Mutating a nanobody against GspF

The starting design is a 124-residue nanobody set against a largely helical site on general secretion pathway protein GspF from a gammaproteobacterium. Every structure and outcome here is a computed prediction, with no experiment behind it. Residues are numbered sequentially along each chain, not by an antibody scheme.

Target: MAIRNRARNEEEFIYLINQALDEIFDLRAAIEYDEEFMDNAAMIVEPLNNGLTRLLNAVKSGEYKIGEGDYIEFLHILKNTDQRAIPFWSVLKLILDTHNKGYQEEE

Starting nanobody: DVQLVESGGGLVHPGGSLRLSCAASGRTISSFNMGWFRQAPGKDREFVAAIFKFSGRTYYADSVQGRFTISRDNDKNSVYLQMNSLKPEDTAVYYCAASAGFGPIIRAEEYDYWGRGTQVTVSS

The two are predicted to dock like this:
């Protein structure tokens, strides 16, 4: 039985994207409360929010096809970001891996 | 550590309703993602519903969307699952679970604390 490192299907993919957006909303609220504490996180919140929103809309509309297009390119900012600044990194990683490798069907 | 105790399970006819309760103790649930999972005999444990720790956004498996409602009462340190329009395929042991982490809340592996479960049987 394989460890699931990707969404199993579109339903799960949408759930992961929605959770990431909820986590970004909470992170934005924390930044506004203590902006100096969250300096690095503030630089990434809006690109993540905009990119995830664009991805979500494309998935829901049927425009998005797994592995196609530039819908996940916004995640390039993660290469220069300390994972500790993004507590929900693992959810973003699942989204990235699902796009790059496709859905992980159950065995 | 938090301890979770489910209640409200039982036998109900198809089309009926049940309300499951999950009473938490040891710590307050206000900072936990709370979830309901279920396991039918011979099947893997599956996600049913979750409520996000801060926003209160709710998540539902497609099989229960529109029929089940998860809710949270922080004053009573409790989580509920209102189950309407029950079907025989809803028959399972239902588990309450809690996560203080930031991983995917639709996955059982994310949850660190589990109740012992309550049996729900939907039968003619």
């Amino acid at each position: 039985m394989a460890i699931r490192n990707r969404a199993r299907n579109e339903e799960e993919f949408i759930y992961l994207i929605n959770q990431a957006l909820d986590e970004i909303f909470d992170l934005r609220a924390a930044i506004e409360y203590d902006e100096e504490f969250m300096d690095n996180a503030a630089m990434i919140v809006e690109p993540l929010n905009n990119g995830l929103t664009r991805l979500l809309n494309a998935v829901k509309s049927g425009e998005y096809k797994i592995g196609e297009g530039d819908y996940i390119e916004f995640l390039h900012i993660l290469k220069n970001t300390d994972q500790r600044a993004i507590p929900f990194w693992s959810v973003l990683k699942l989204i990235l891996d699902t796009h790059n490798k496709g859905y992980q069907e159950e065995e | 550590d938090v301890q979770l105790v489910e209640s409200g399970g039982g036998l109900v006819h198809p089309g009926g309703s049940l309300r499951l309760s999950c009473a938490a103790s040891g710590r307050t649930i206000s900072s936990f993602n709370m979830g309901w999972f279920r396991q039918a005999p011979g099947k893997d444990r599956e996600f049913v519903a979750a409520i996000f720790k801060f926003s209160g956004r709710t998540y539902y498996a497609d099989s229960v969307q529109g029929r089940f409602t998860i809710s949270r009462d922080n004053d009573k340190n409790s989580v509920y699952l209102q189950m309407n329009s029950l079907k025989p395929e809803d028959t399972a042991v239902y588990y309450c679970a809690a996560s203080a982490g930031f991983g995917p809340i639709i996955r059982a592996e994310e949850y660190d604390y589990w109740g012992r479960g309550t049996q729900v049987t939907v039968s003619s």

The binder's CDR2 loop lies along the target's N18, Q19, D22, E23 and D26, and its framework residues Y60 and D62 reach the target's E11 and Y15. CDR3 runs from the target's P87, F88 and L94 across Q19, Y15 and E12 to R4. Mutations always refer to the binder, and each is made on the running best and compared with it.

The first round tries F102->V in CDR3, where the phenylalanine rests against the target's P87 and F88. The calculation disfavors it. No reliable binding pose emerges, perhaps because valine is too short to cover that nonpolar patch.

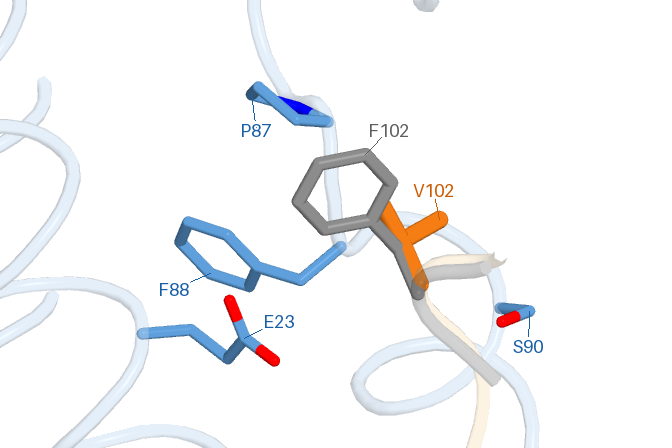
F102->V near the target's P87 and F88, with the old side chain in gray, the new one in orange and target residues in blue. Here and below, any dashes link polar atoms that lie close in one sampled model; the text counts only contacts that most of the models share.

I106->K replaces a CDR3 isoleucine that lies against the target's E12 and Y15. It is predicted to be very harmful, and the model cannot place the binder with confidence. A nearby glutamate makes lysine look reasonable, but losing a compact, branched hydrophobic group probably outweighs any charge attraction.

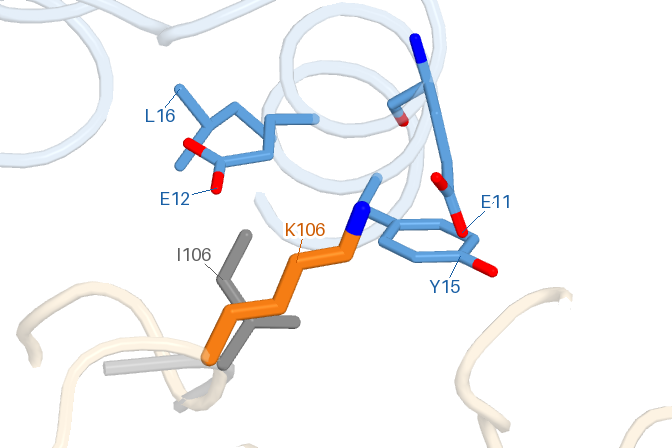
I106->K laid onto the earlier design's pose, with the target's E12, Y15 and L16.

F54->H changes a CDR2 ring that leans on the target's D26. This variant is predicted to bind more tightly and becomes the running best. Histidine only grazes D26, so the contacts do not explain the gain, although a smaller, polar ring may be more comfortable beside a carboxylate.

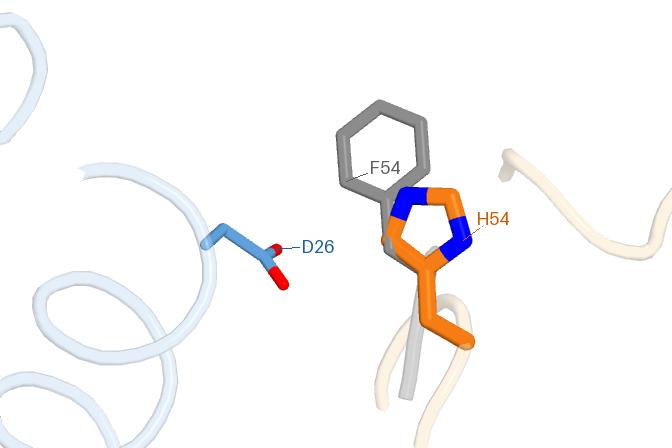
F54->H beside the target's D26.

Next comes I106->Y, at an isoleucine now modelled against the target's E12. The calculation strongly disfavors it. Tyrosine reaches the target's E12, Y15 and L16, and the binder gains contacts around D26, but its Y59 loses the target's Q19 and its R107 no longer packs against R4. The bulky ring may be displacing its neighbors.

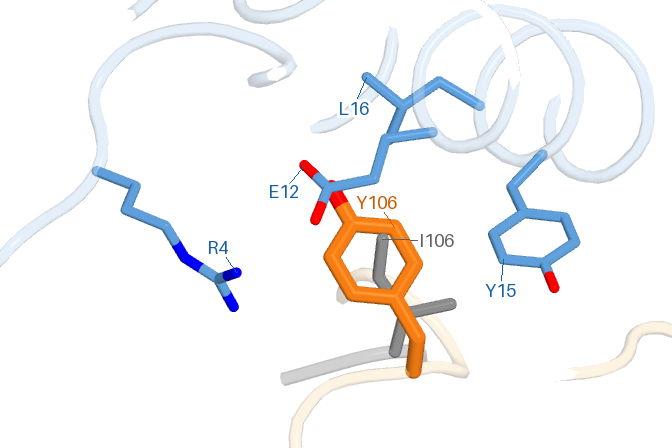
I106->Y with the target's R4, E12, Y15 and L16.

F52->Y adds a hydroxyl to a CDR2 ring touching the target's Q19, D22 and E23. Weaker binding is predicted. Tyrosine keeps only D22, and the binder's K53 loses a salt bridge to E23, suggesting that a polar group fits poorly here.

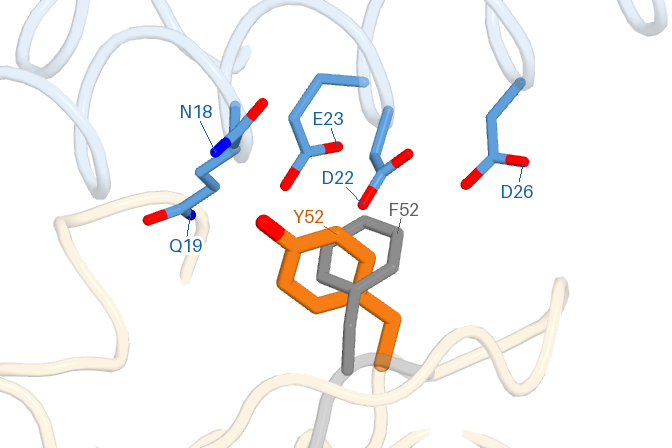
F52->Y with the target's Q19, D22 and E23.

I106->S puts a small polar residue in place of the isoleucine next to the target's E12. The change is predicted to be very harmful and leaves no dependable pose. With lysine, tyrosine and serine all faring badly, both shape and hydrophobicity seem to matter.

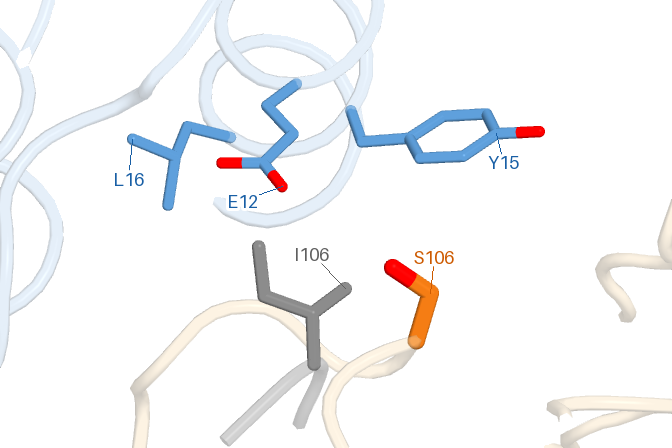
I106->S with the target's E12, Y15 and L16.

R107->Y alters a CDR3 arginine that hydrogen-bonds to the target's backbone at R4 and R6 and touches L94 and R4, whose positive charge lies close to its own. The calculation favors the mutation, and it joins H54 in the running best. Tyrosine packs against the target's R4 and E12 and hydrogen-bonds to E12, while the binder's E109 gains a salt bridge to R4. Relief of charge repulsion, with polar bonding retained, is a plausible reason.

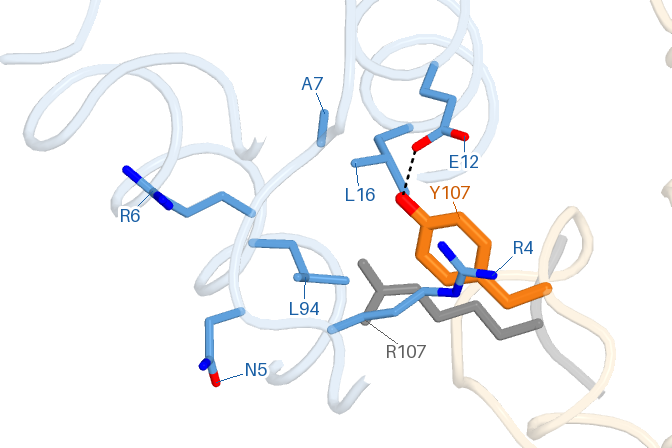
R107->Y with the target's R4, R6, E12 and L94.

H54->R replaces the histidine that just brushes the target's D26. It is predicted to bind more weakly. Arginine makes no lasting target contact, though the binder's P104 picks up the target's L16. A long, flexible side chain evidently need not pair with a nearby opposite charge.

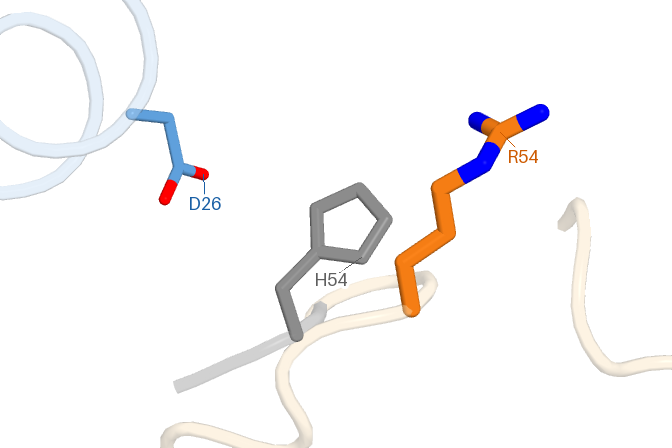
H54->R beside the target's D26.

Y107->L removes the ring that touches the target's R4 and hydrogen-bonds to E12. The calculation disfavors this by a wide margin and finds no trustworthy pose. Leucine is also uncharged, so neutrality alone seems insufficient, and the ring or its hydroxyl probably contributes.

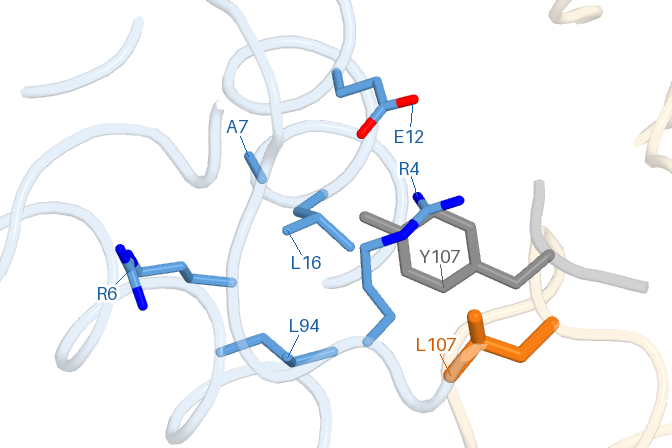
Y107->L with the target's R4, E12 and L94.

R57->K swaps a CDR2 arginine that packs against the target's D22 and forms a salt bridge with it. The swap is predicted to be harmless but no real gain, so arginine stays. Lysine makes the same contacts, suggesting that either positive group can do this job.

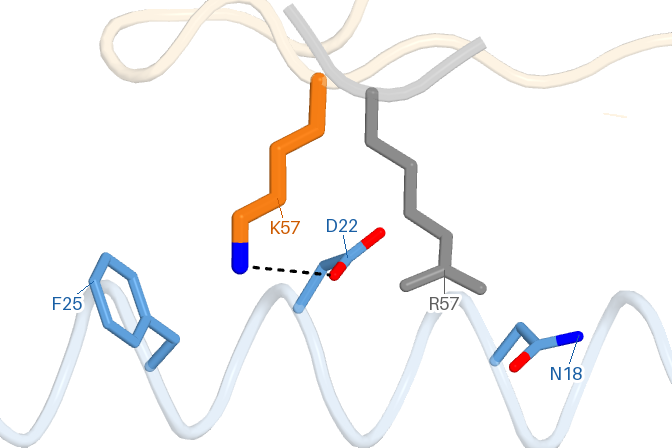
R57->K with the target's N18, D22 and F25.

R57->Y puts an aromatic ring in place of that same partner of the target's D22. It is predicted to be helpful and is carried forward. The pose shifts, and tyrosine settles on the target's Y15 and N18. The binder's F52 also gains those two while leaving E23, its N33 hydrogen-bonds to E23, and its Y59 leaves N18 and Q19. Aromatic packing in the new arrangement may more than repay the lost salt bridge.

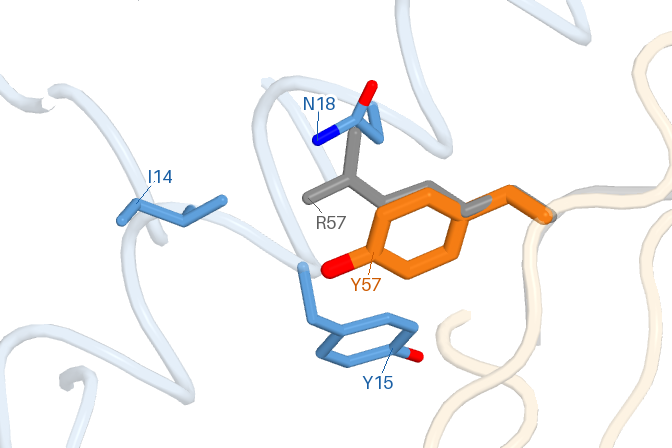
R57->Y with the target's I14, Y15 and N18, the old binder laid onto the new pose.

H54->Y is tried in this shifted pose, where histidine touches the target's D22, F25 and D26, with a backbone hydrogen bond to D22 and a side-chain one to D26. Much weaker binding is predicted. Tyrosine keeps the packing and the backbone bond but not the bond to D26. Elsewhere the binder's N33 loses the target's E23, its Y107 loses contacts with I3 and R4, and its D62 nears the like-charged E11. Histidine's size and ring nitrogens probably suit this spot better.

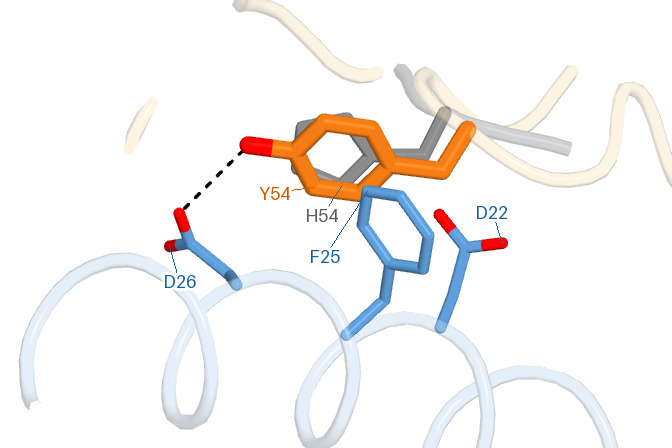
H54->Y with the target's D22, F25 and D26.

H54->F restores the starting residue in place of the histidine bonded to the target's D26. The calculation strongly disfavors the reversal and gives no convincing pose. Phenylalanine's side chain cannot form that hydrogen bond, which may be why the preference for histidine is larger after the shift.

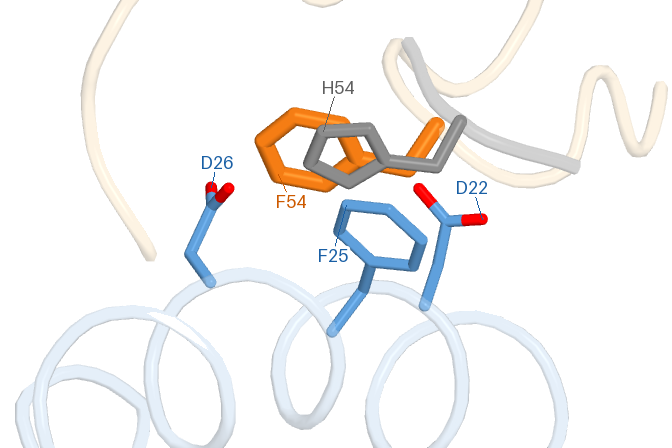
H54->F laid onto the earlier design's pose, with the target's D22, F25 and D26.

F52->D changes the ring now lying across the target's Y15, N18, Q19 and D22. This is predicted to be very harmful, and the binder's placement becomes uncertain. Aspartate offers little packing surface and would likely be repelled by the target's D22 and E23.

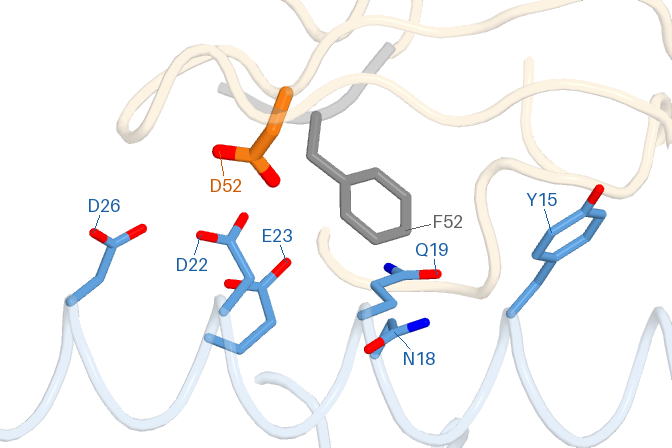
F52->D with the target's Y15, N18, Q19, D22 and E23.

K53->G deletes a CDR2 side chain that forms salt bridges with the target's E23 and D26. The variant is predicted to bind far more weakly. Glycine holds no stable contact, and the binder's F52, I105 and I106 each lose an interaction with the target's Y15. The lysine probably anchors the pose, though glycine may also loosen the loop.

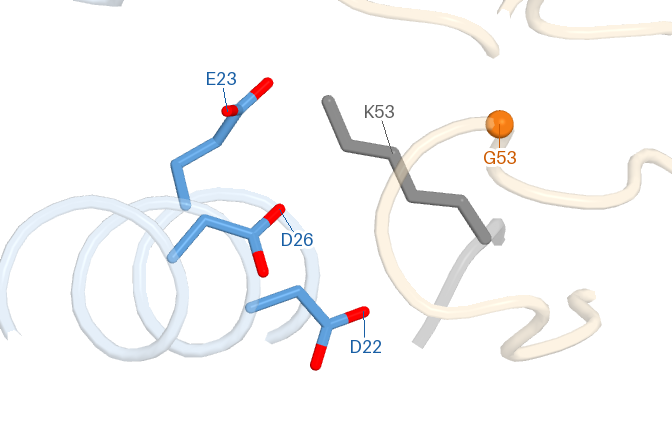
K53->G with the target's D22, E23 and D26.

Y59->L replaces a CDR2 tyrosine resting on the target's E12 and Y15. It is heavily disfavored by the calculation. Leucine keeps only Y15, the binder's F52 and I105 lose contacts with that residue, and its D62 approaches the target's E11. The broad ring may support the whole cluster around Y15.

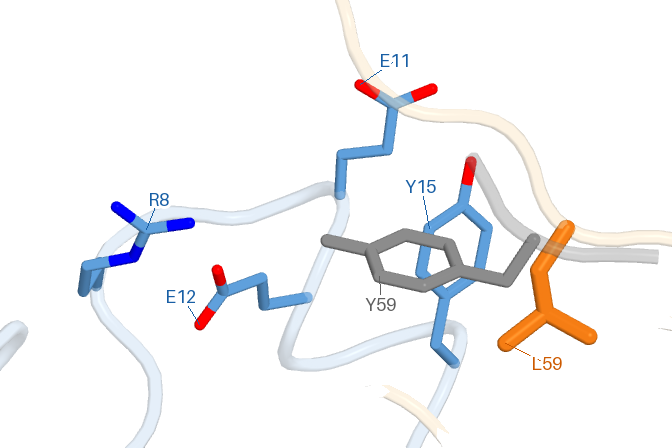
Y59->L with the target's E11, E12 and Y15.

I106->S is tried again, now that isoleucine both packs against the target's Y15 and hydrogen-bonds to it through the backbone. Once more it is predicted to be very harmful. Serine keeps the backbone bond but loses the packing, which points to the hydrophobic side chain as important. The binder's Y57 gains the target's I14, but its N33, I105 and Y107 lose contacts with E23, Q19 and I3, respectively.

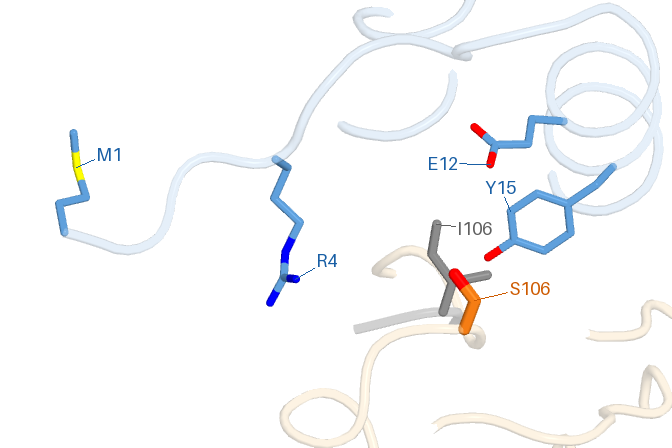
I106->S with the target's R4, E12 and Y15.

The best design overall carries F54->H, R107->Y and R57->Y. It is predicted to bind much more tightly than the starting nanobody, and its interface is modelled with confidence.

Final nanobody: DVQLVESGGGLVHPGGSLRLSCAASGRTISSFNMGWFRQAPGKDREFVAAIFKHSGYTYYADSVQGRFTISRDNDKNSVYLQMNSLKPEDTAVYYCAASAGFGPIIYAEEYDYWGRGTQVTVSS

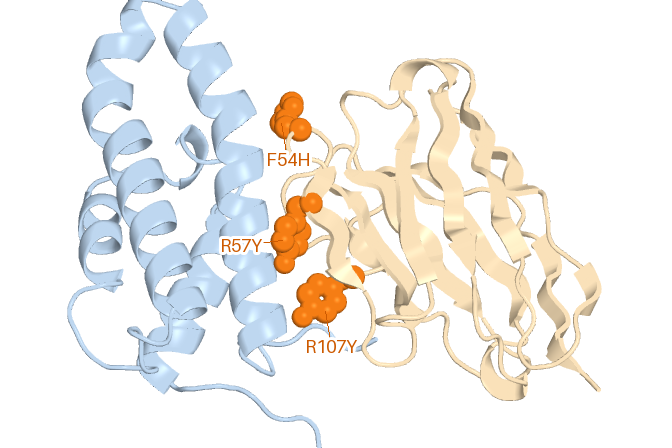
The final complex, with the target in pale blue, the binder in pale orange and side chains that differ from the start as orange spheres.

The predictions favor a binder that surrounds the target's Y15 with F52, Y57, Y59, I105 and I106, using aromatic rings from CDR2 and branched hydrophobic side chains from CDR3, with backbone hydrogen bonds to Y15 and Q19. Along the target's acidic D22, E23 and D26, they favor a positive charge at binder position 53 and histidine at 54, supported by hydrogen bonds from N33 and S55. Binder F102 covers the target's P87 and F88, and P104 meets V91 and L94. Tyrosine suits position 107, where it finally lies against the target's M1 and I3 and bonds to the backbone of R4.

The calculations argue against shrinking binder residues 53, 59 or 102, putting polar groups at 52, using larger rings at 54 or leucine at 107, and making 106 charged, bulky or small and polar. They also give no support to placing a positive charge beside every target acid: it appears valuable at 53, but uncharged or compact alternatives are favored at 54, 57, 106 and 107.